# Side-chain swaps in a nanobody against ParE

The target was the plasmid stabilization system protein ParE from Caulobacteraceae.

Target sequence: MPLAPLDLIYRREAVADLDNLFEYIAADRPRAAERFLLEIKRACEGLRWFPMIGRQLDPADDRVRVLTVRRRAAIKFFVHEGAVHILGISYWGRDLAAFFEGRQP

Starting nanobody, numbered sequentially: EVQLVESGGRLVRTGGSLRLSCAASGYNIDFYAVGWFRQAPGKEREVVAAIYVFDGTTWYADSVKGRFTISRDNAKNTVYLQMNSLKPEDTAVYYCARGPRMSGRLGLEEDYDYWGQGTQVTVSS

Predicted structure:
């Protein structure tokens, strides 16, 4: 087990994405919303130890990666100066490039 | 049932340190802000510090910046207020409260909906 995982930083837009996702799911299924957001949180915490998991989002920018959670959500992130930066969270069926546009390292 | 229970308030000397705990039950603190407030006798209640538990974003009143630190332990569903360099003017009943969801405002008392019973902190000369 590594002694020092990376720091984890949620960018403002990512926090807003999570809040919106919570509200969207919780309209019908509040406990499912909680479980899913906890699953997303655990995936983000895992990136502190294993930041290379996931796939490259943009062939022109090898720093930015995406991790999919239960084929329902995508976490856009990058690593910089000892921290994982969470840039955004996309939910099922969205065009990832369009959804994350303007969310740069 | 949403409940918040403060503990750890006691008498300490000027310059001393004290840690308060806010144990939450009936909800998951990960999805809401938690704030610490205080009220001295005859004074209006004021916000002291707050945290978005999910991402750890913090806010502090100017009167406590550099002296107080808010933190969380998600496994225990608990938020802490570490108070250092205590002054007699820090004497008050301290309350914890549940605040807005992850993207709301931290420093506005009107956005907090569930409150603990309070714990007395007394700082002697």
């Amino acid at each position: 087990m590594p002694l020092a995982p990376l720091d984890l930083i949620y960018r403002r837009e990512a926090v807003a994405d999570l809040d919106n996702l919570f509200e969207y799911i919780a309209a019908d299924r509040p406990r499912a919303a909680e479980r899913f957001l906890l699953e997303i949180k655990r995936a983000c915490e895992g990136l502190r130890w294993f930041p290379m998991i996931g796939r490259q989002l943009d062939p022109a920018d090898d720093r930015v990666r995406v991790l999919t959670v239960r084929r329902r959500a995508a976490i856009k992130f990058f690593v910089h100066e000892g921290a994982v930066h969470i840039l955004g969270i996309s939910y099922w069926g969205r065009d990832l490039a369009a959804f994350f546009e303007g969310r740069q390292p | 049932e949403v409940q918040l229970v403060e503990s750890g308030g006691r008498l300490v000397r000027t310059g001393g340190s004290l840690r308060l705990s806010c144990a939450a039950s009936g909800y998951n603190i990960d999805f809401y802000a938690v704030g610490w407030f205080r009220q001295a006798p005859g004074k209006e209640r004021e916000v002291v510090a707050a945290i978005y538990v999910f991402d750890g974003t913090t806010w502090y009143a100017d009167s406590v910046k550099g002296r107080f630190t808010i933190s969380r332990d998600n496994a225990k569903n608990t938020v802490y207020l570490q108070m250092n360099s205590l002054k007699p003017e820090d004497t008050a009943v301290y309350y914890c409260a549940r605040g807005p969801r992850m993207s709301g405002r931290l420093g506005l008392e009107e956005d907090y909906d569930y409150w603990g019973q309070g714990t007395q902190v007394t700082v002697s000369s």

Every structure and effect described here was computed by a predictive model, not measured.

## Step 1: F54W, R101F, S103M

Predicted affinity with F54W, R101F and S103M declined from that of the starting design, which remained the template, the best design so far. Binder Phe54 in CDR2 had rested against target Tyr10, Leu18 and Lys41, while binder Arg101 in CDR3 had formed salt bridges with target Asp19 and Glu23. The variant could not be placed reliably, so added bulk and lost charge were only possible causes.

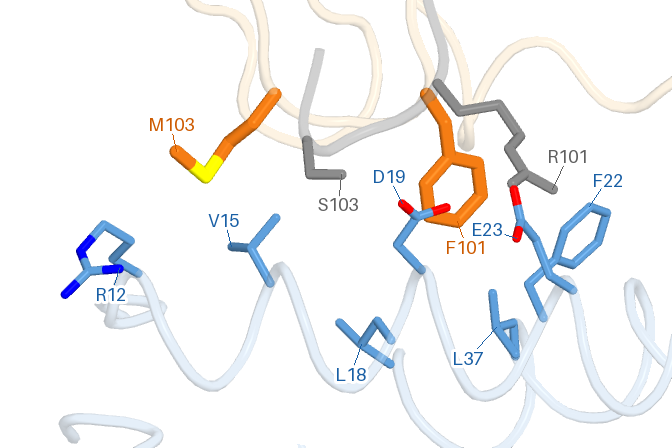
R101F and S103M near target Asp19, Phe22 and Glu23, with old side chains gray, new ones orange and target residues blue. These views use one predicted model apiece and draw its polar contacts as dashes; the text goes by what most predictions agree on, which may be fewer bonds.

## Step 2: F54E, R101M

In the model, the F54E, R101M variant seemed to bind less strongly than the template. No dependable pose emerged. Glutamate put a charge where a ring had met largely nonpolar surface, and methionine could not keep arginine's salt bridges, so either may have hurt.

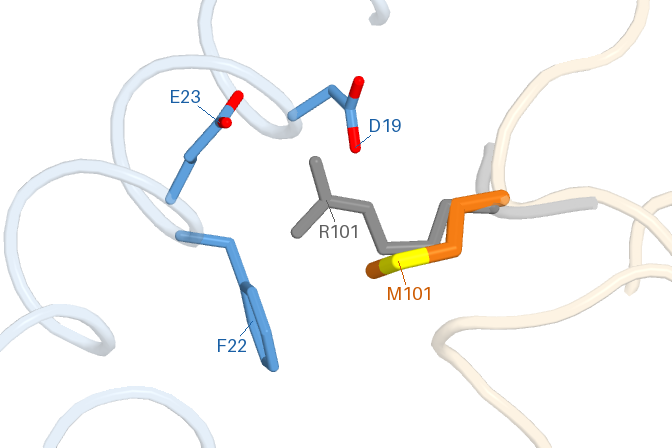
R101M overlaid on the template's pose, beside target Asp19, Phe22 and Glu23.

## Step 3: N28S, D30R, D55T

For N28S, D30R and D55T, the predicted binding verdict was neutral, and the template stayed. Binder Asp30 in CDR1 had paired with target Lys41, whereas arginine only grazed target Leu38. Binder Thr55 kept aspartate's contact with target Tyr10. The salt bridge appeared dispensable, though new packing on target Leu37 may have compensated.

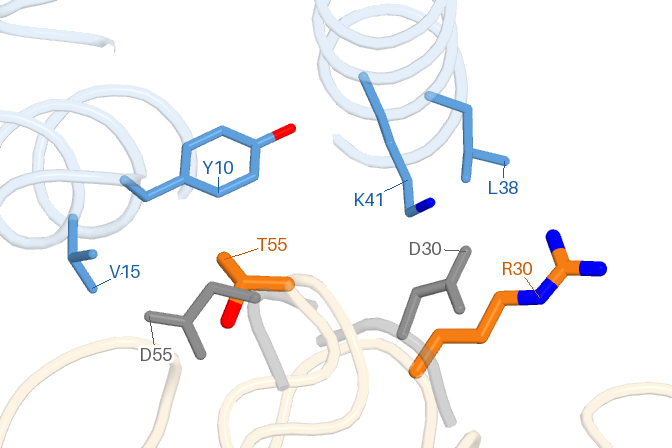
D30R and D55T with target Tyr10, Leu38 and Lys41.

## Step 4: F54L, D55S, R101N

With F54L, D55S and R101N made, the binder was expected to bind worse. Both binder residues touching target Tyr10 shrank, and the charge facing target Asp19 and Glu23 vanished. Without a trustworthy structure, the cause stayed open.

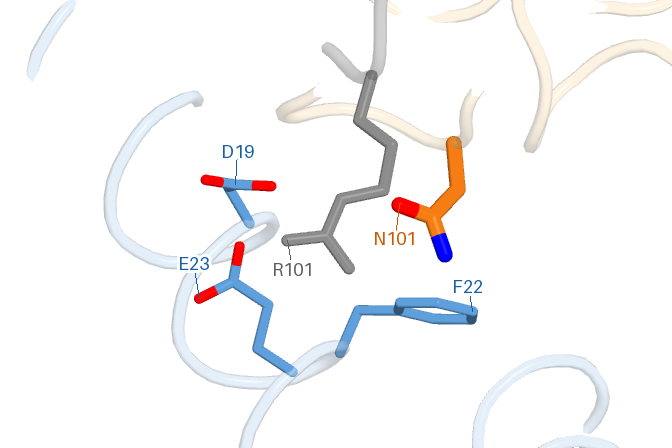
R101N beside target Asp19, Phe22 and Glu23.

## Step 5: D30Q, V53E, F54I

D30Q, V53E and F54I sent predicted binding down from the template's level. All three original residues had lain near target Lys41, binder Val53 only marginally. The new placement was uncertain, but branched isoleucine may have fitted poorly where a flat ring had been.

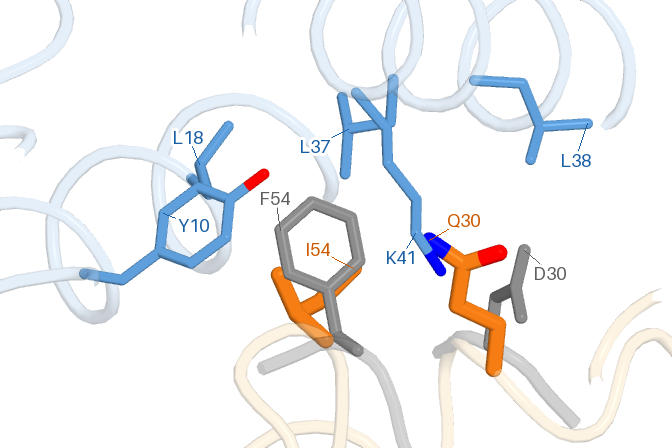
F54I and D30Q overlaid on the template's pose, with target Tyr10, Leu18 and Lys41.

## Step 6: F31Y, R101E, M102L

The model suggested that F31Y, R101E and M102L left affinity lower than before, and it offered no firm pose. Binder Phe31 had nestled among target Phe22, Glu34, Leu37 and Leu38, and binder Met102 against target Leu18 and Asp19. Besides altering these residues, the swaps set binder Glu101 where two target acids could plausibly repel it.

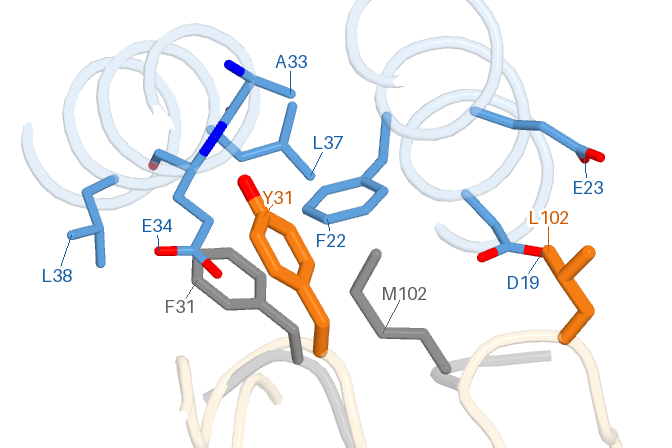
F31Y and M102L overlaid on the template's pose, with target Asp19, Phe22 and Leu37.

## Step 7: D30W, F31H, V53D

Computed affinity for D30W, F31H and V53D showed a decline from the template. The variant's contacts were unresolved. Histidine, more polar than binder Phe31, may have suited target Phe22 and Leu37 poorly, though the other swaps could share the blame.

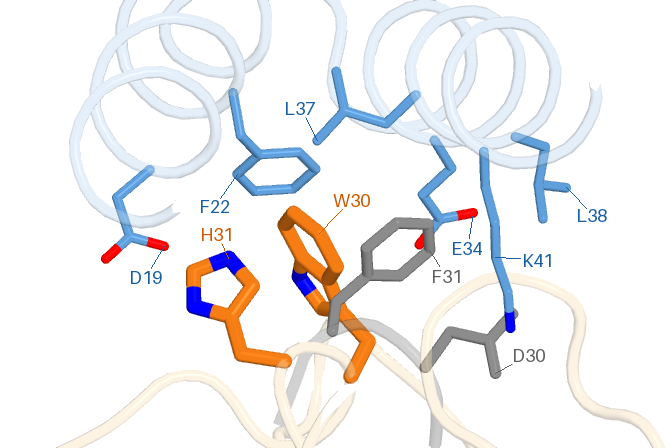
F31H and D30W with target Phe22, Leu37, Leu38 and Lys41.

## Step 8: N28Y, D55V, R101H

The N28Y, D55V, R101H variant seemed, as modelled, to bind about as strongly as the template and was not kept. Binder His101 traded the salt bridges for a hydrogen bond to target Glu23 and contact with target Phe22. Binder Tyr28 reached target Glu34, and binder Val55 still met target Tyr10. Gains and losses may have cancelled.

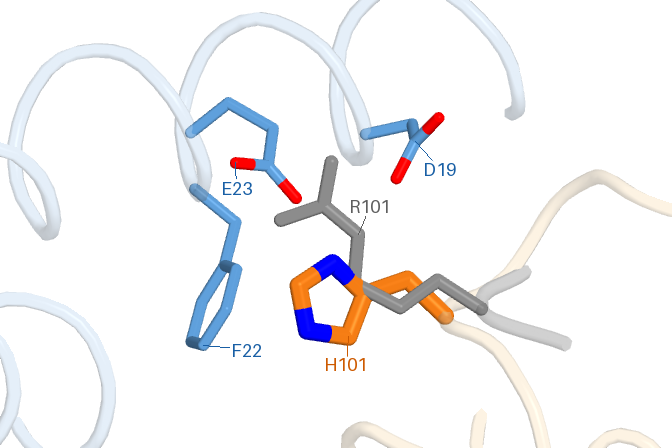
R101H beside target Asp19, Phe22 and Glu23.

## Step 9: D55T, R101G

For D55T and R101G, the predicted binding verdict was favorable, and this variant became the template. Binder Gly101 gave up both salt bridges, while binder Thr55 stayed against target Tyr10. Elsewhere, binder Phe54 gained contact with target Leu37, and binder Ser103 with target Val15. The loops may have settled closer, but neither swap was tested alone.

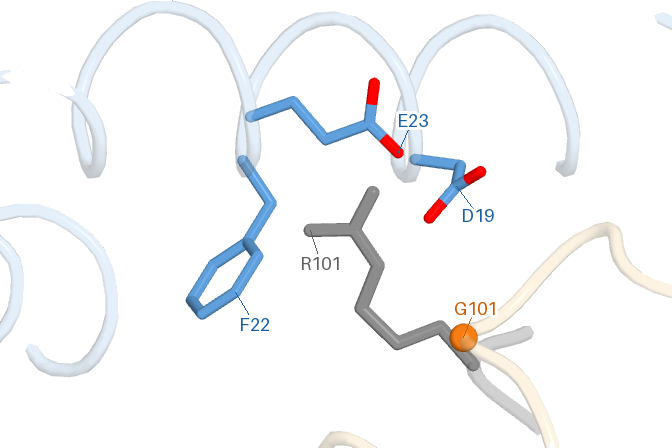
R101G beside target Asp19, Phe22 and Glu23.

## Step 10: D30L, G101R, D111E

With D30L, G101R and D111E made, the binder was expected to bind better, and all three were carried forward. Binder Arg101 regained its bridges to target Asp19 and Glu23 and lay against target Phe22. Binder Leu30 replaced a salt bridge with packing on target Leu38 and Lys41, whose long side chain offers hydrocarbon as well as charge. Binder position 111 made no lasting contact before or after.

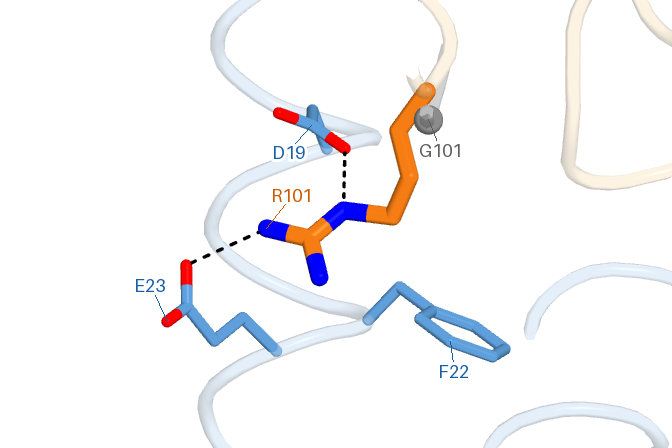
G101R beside target Asp19, Phe22 and Glu23.

## Step 11: N28D, R101S

N28D and R101S sent predicted binding far below the template's. Binder Ser101 made only a hydrogen bond to target Asp19, and binder Asp28 lost asparagine's faint touch on target Glu34. Since glycine had been tolerated at 101, lost salt bridges seemed an incomplete explanation. Placing an acid near target Glu34 may have contributed.

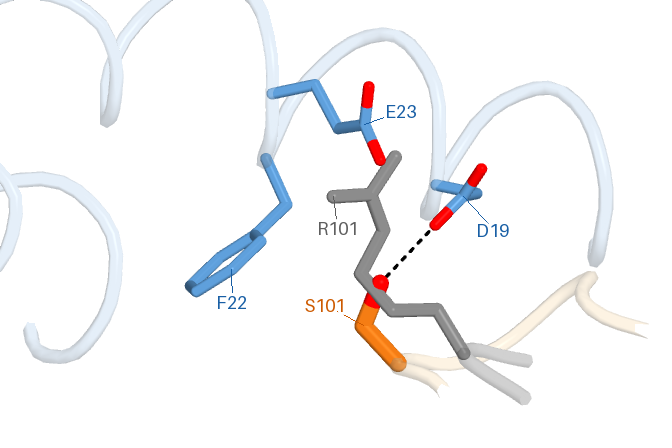
R101S beside target Asp19, Phe22 and Glu23.

## Step 12: L30F, F31N, F54M

The model suggested that L30F, F31N and F54M left affinity much lower than before. Binder Phe31 and Phe54 had both pressed on target Leu37. Removing the two rings probably stripped the interface's nonpolar core, although no reliable complex confirmed this.

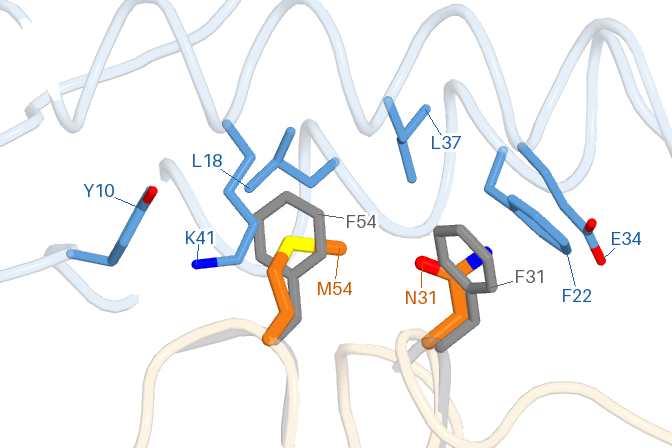
F54M and F31N overlaid on the template's pose, with target Tyr10, Phe22 and Leu37.

## Step 13: F54V, M102V

Predicted affinity with F54V and M102V showed a steep decline from the template, with no convincing pose. Both original side chains had reached target Leu18, and the shorter valines perhaps could not.

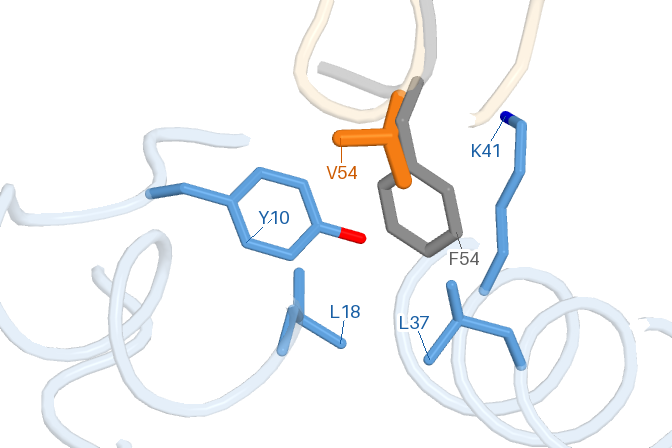
F54V with target Tyr10, Leu18, Leu37 and Lys41.

## Step 14: Y32H, Y52N, F54Y

In the model, the Y32H, Y52N, F54Y variant seemed to bind more strongly than the template, and it took over that role. Binder Tyr54 preserved phenylalanine's packing and hydrogen-bonded to the backbone of target Leu37 as well as Lys41. Binder Asn52 brushed target Val15, while binder position 32 still had no stable partner. Binder Met102 and Ser103 gained packing on target Leu37 and Val15, respectively. The added hydroxyl at 54 was a plausible contributor, but it was not isolated.

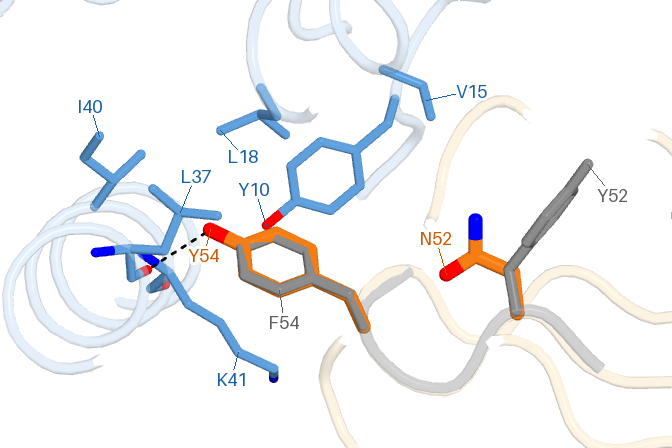
F54Y and Y52N with target Tyr10, Val15, Leu37 and Lys41.

## Step 15: N28S, L30D

For N28S and L30D, the computed binding verdict was neutral, leaving the template unchanged. Binder Asp30 kept leucine's contact with target Leu38 but not Lys41, and binder Ser28 lost only a marginal touch. Binder Phe31 picked up target Leu38. Leucine thus appeared inessential at 30.

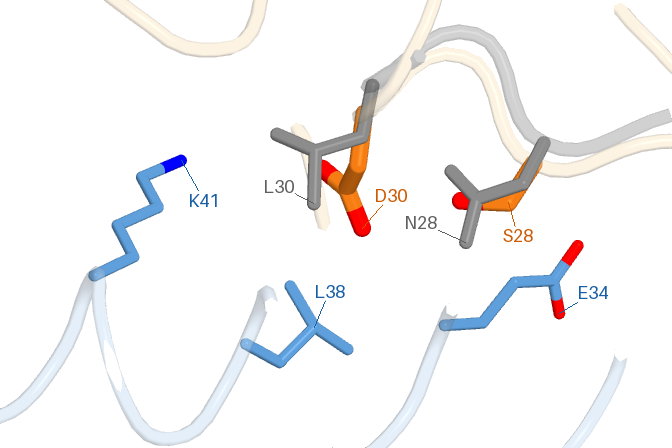
L30D and N28S with target Glu34, Leu38 and Lys41.

## Step 16: L30F, Y54W, M102G

With L30F, Y54W and M102G made, the binder was expected to bind far worse, and its position became uncertain. Tryptophan may have crowded the site of binder Tyr54, while glycine removed the side chain that had covered target Leu18, Asp19 and Leu37.

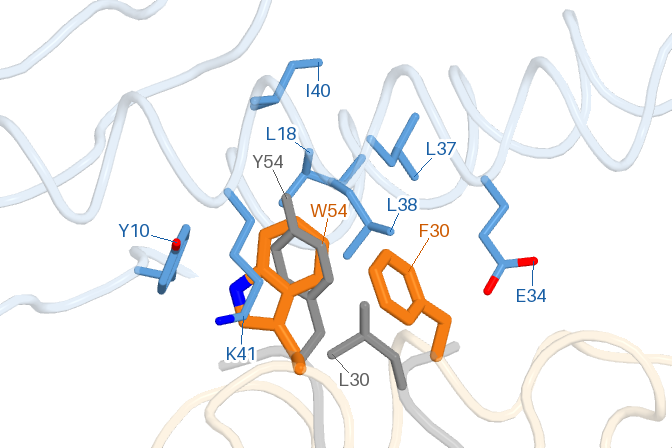
Y54W and L30F with target Tyr10, Leu37, Leu38 and Lys41.

## Step 17: L30V, N52R, S103N

L30V, N52R and S103N left predicted binding flat, and none was kept. Binder Val30 held on to target Lys41 but not Leu38, and binder Arg52 still only skimmed target Val15. Binder Asn103 lay against target Ala16 and Asp19 without serine's hydrogen bond. These positions appeared tolerant.

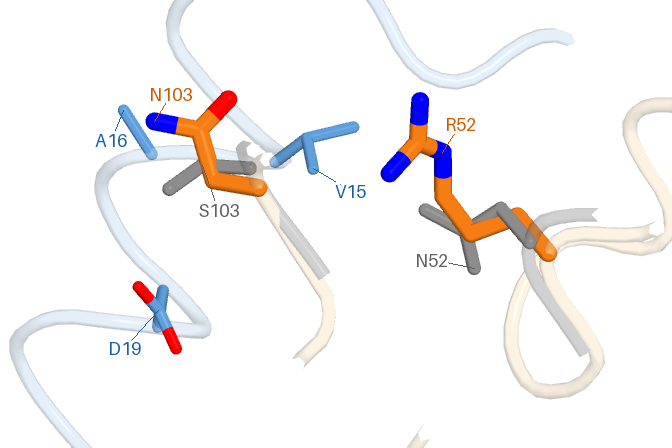
S103N and N52R with target Val15, Ala16 and Asp19.

## Step 18: L30E, Y54F, M102R

The model suggested that L30E, Y54F and M102R left affinity far lower than before, with no well-defined pose. Phenylalanine had served at binder position 54 earlier, and an acid at 30. Suspicion therefore fell on binder Arg102, which brought a charge where methionine had met target Leu18 and Leu37.

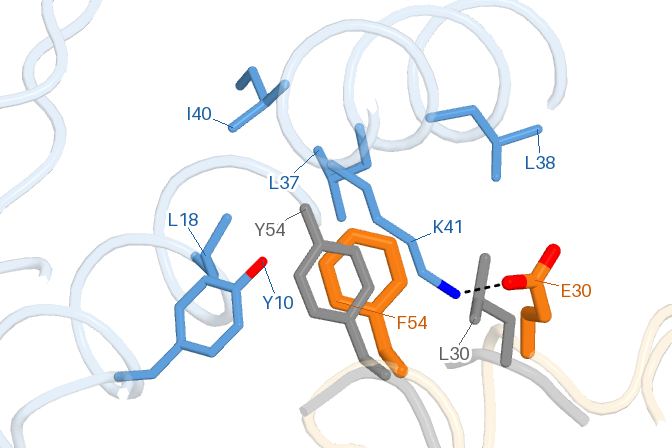
Y54F and L30E with target Tyr10, Leu18, Leu38 and Lys41.

## Step 19: F31Y, R101F

Computed affinity for F31Y and R101F showed a large decline from the template. Binder Phe31 and Arg101 had both leaned on target Phe22. A buried hydroxyl at 31 or lost charge pairing at 101 might have been responsible, but the pose was too uncertain to tell.

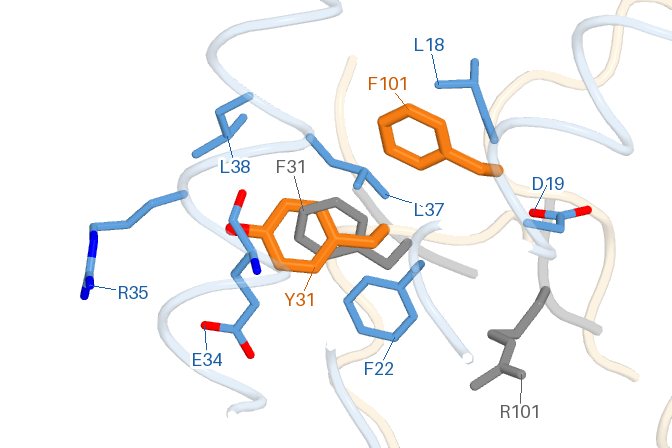
F31Y and R101F with target Asp19, Phe22, Glu34 and Leu37.

## The best design and what ParE wanted

The step 14 variant was best overall, with predicted binding far better than the start's and a moderately confident interface. It carried D30L, Y32H, Y52N, F54Y, D55T and D111E.

Final sequence: EVQLVESGGRLVRTGGSLRLSCAASGYNILFHAVGWFRQAPGKEREVVAAINVYTGTTWYADSVKGRFTISRDNAKNTVYLQMNSLKPEDTAVYYCARGPRMSGRLGLEEEYDYWGQGTQVTVSS

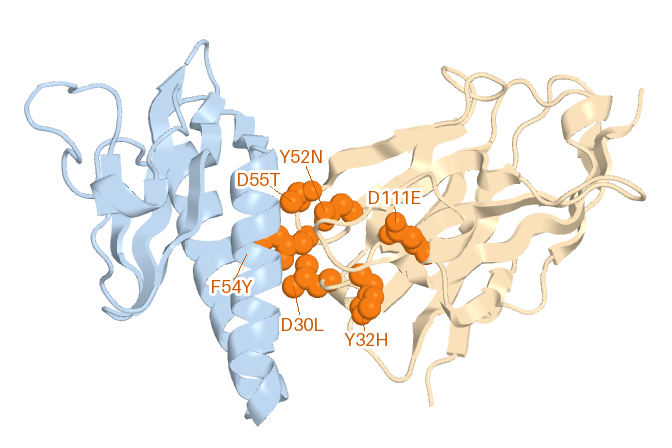
The final complex, with the target pale blue, the binder pale orange and side chains that differ from the start as orange spheres.

The predictions favored a core of three binder residues: phenylalanine at 31 against target Phe22 and Leu37, flexible nonpolar methionine at 102 against target Leu18 and Leu37, and a six-membered aromatic ring at 54. In the best design that ring was tyrosine, which combined packing with hydrogen bonds to the target's backbone.

Around this core, binder Arg101 complemented target Asp19 and Glu23, although glycine and histidine were accepted in some combinations. Binder Thr55 suited target Tyr10, and binder positions 28, 30, 52 and 103 allowed some variety.

The predictions disfavored variants with aliphatic, acidic or oversized residues at 54, more polar ones at 31, shortened or charged ones at 102, or glutamate or phenylalanine at 101. Because swaps always came in groups, each of these preferences remained an inference.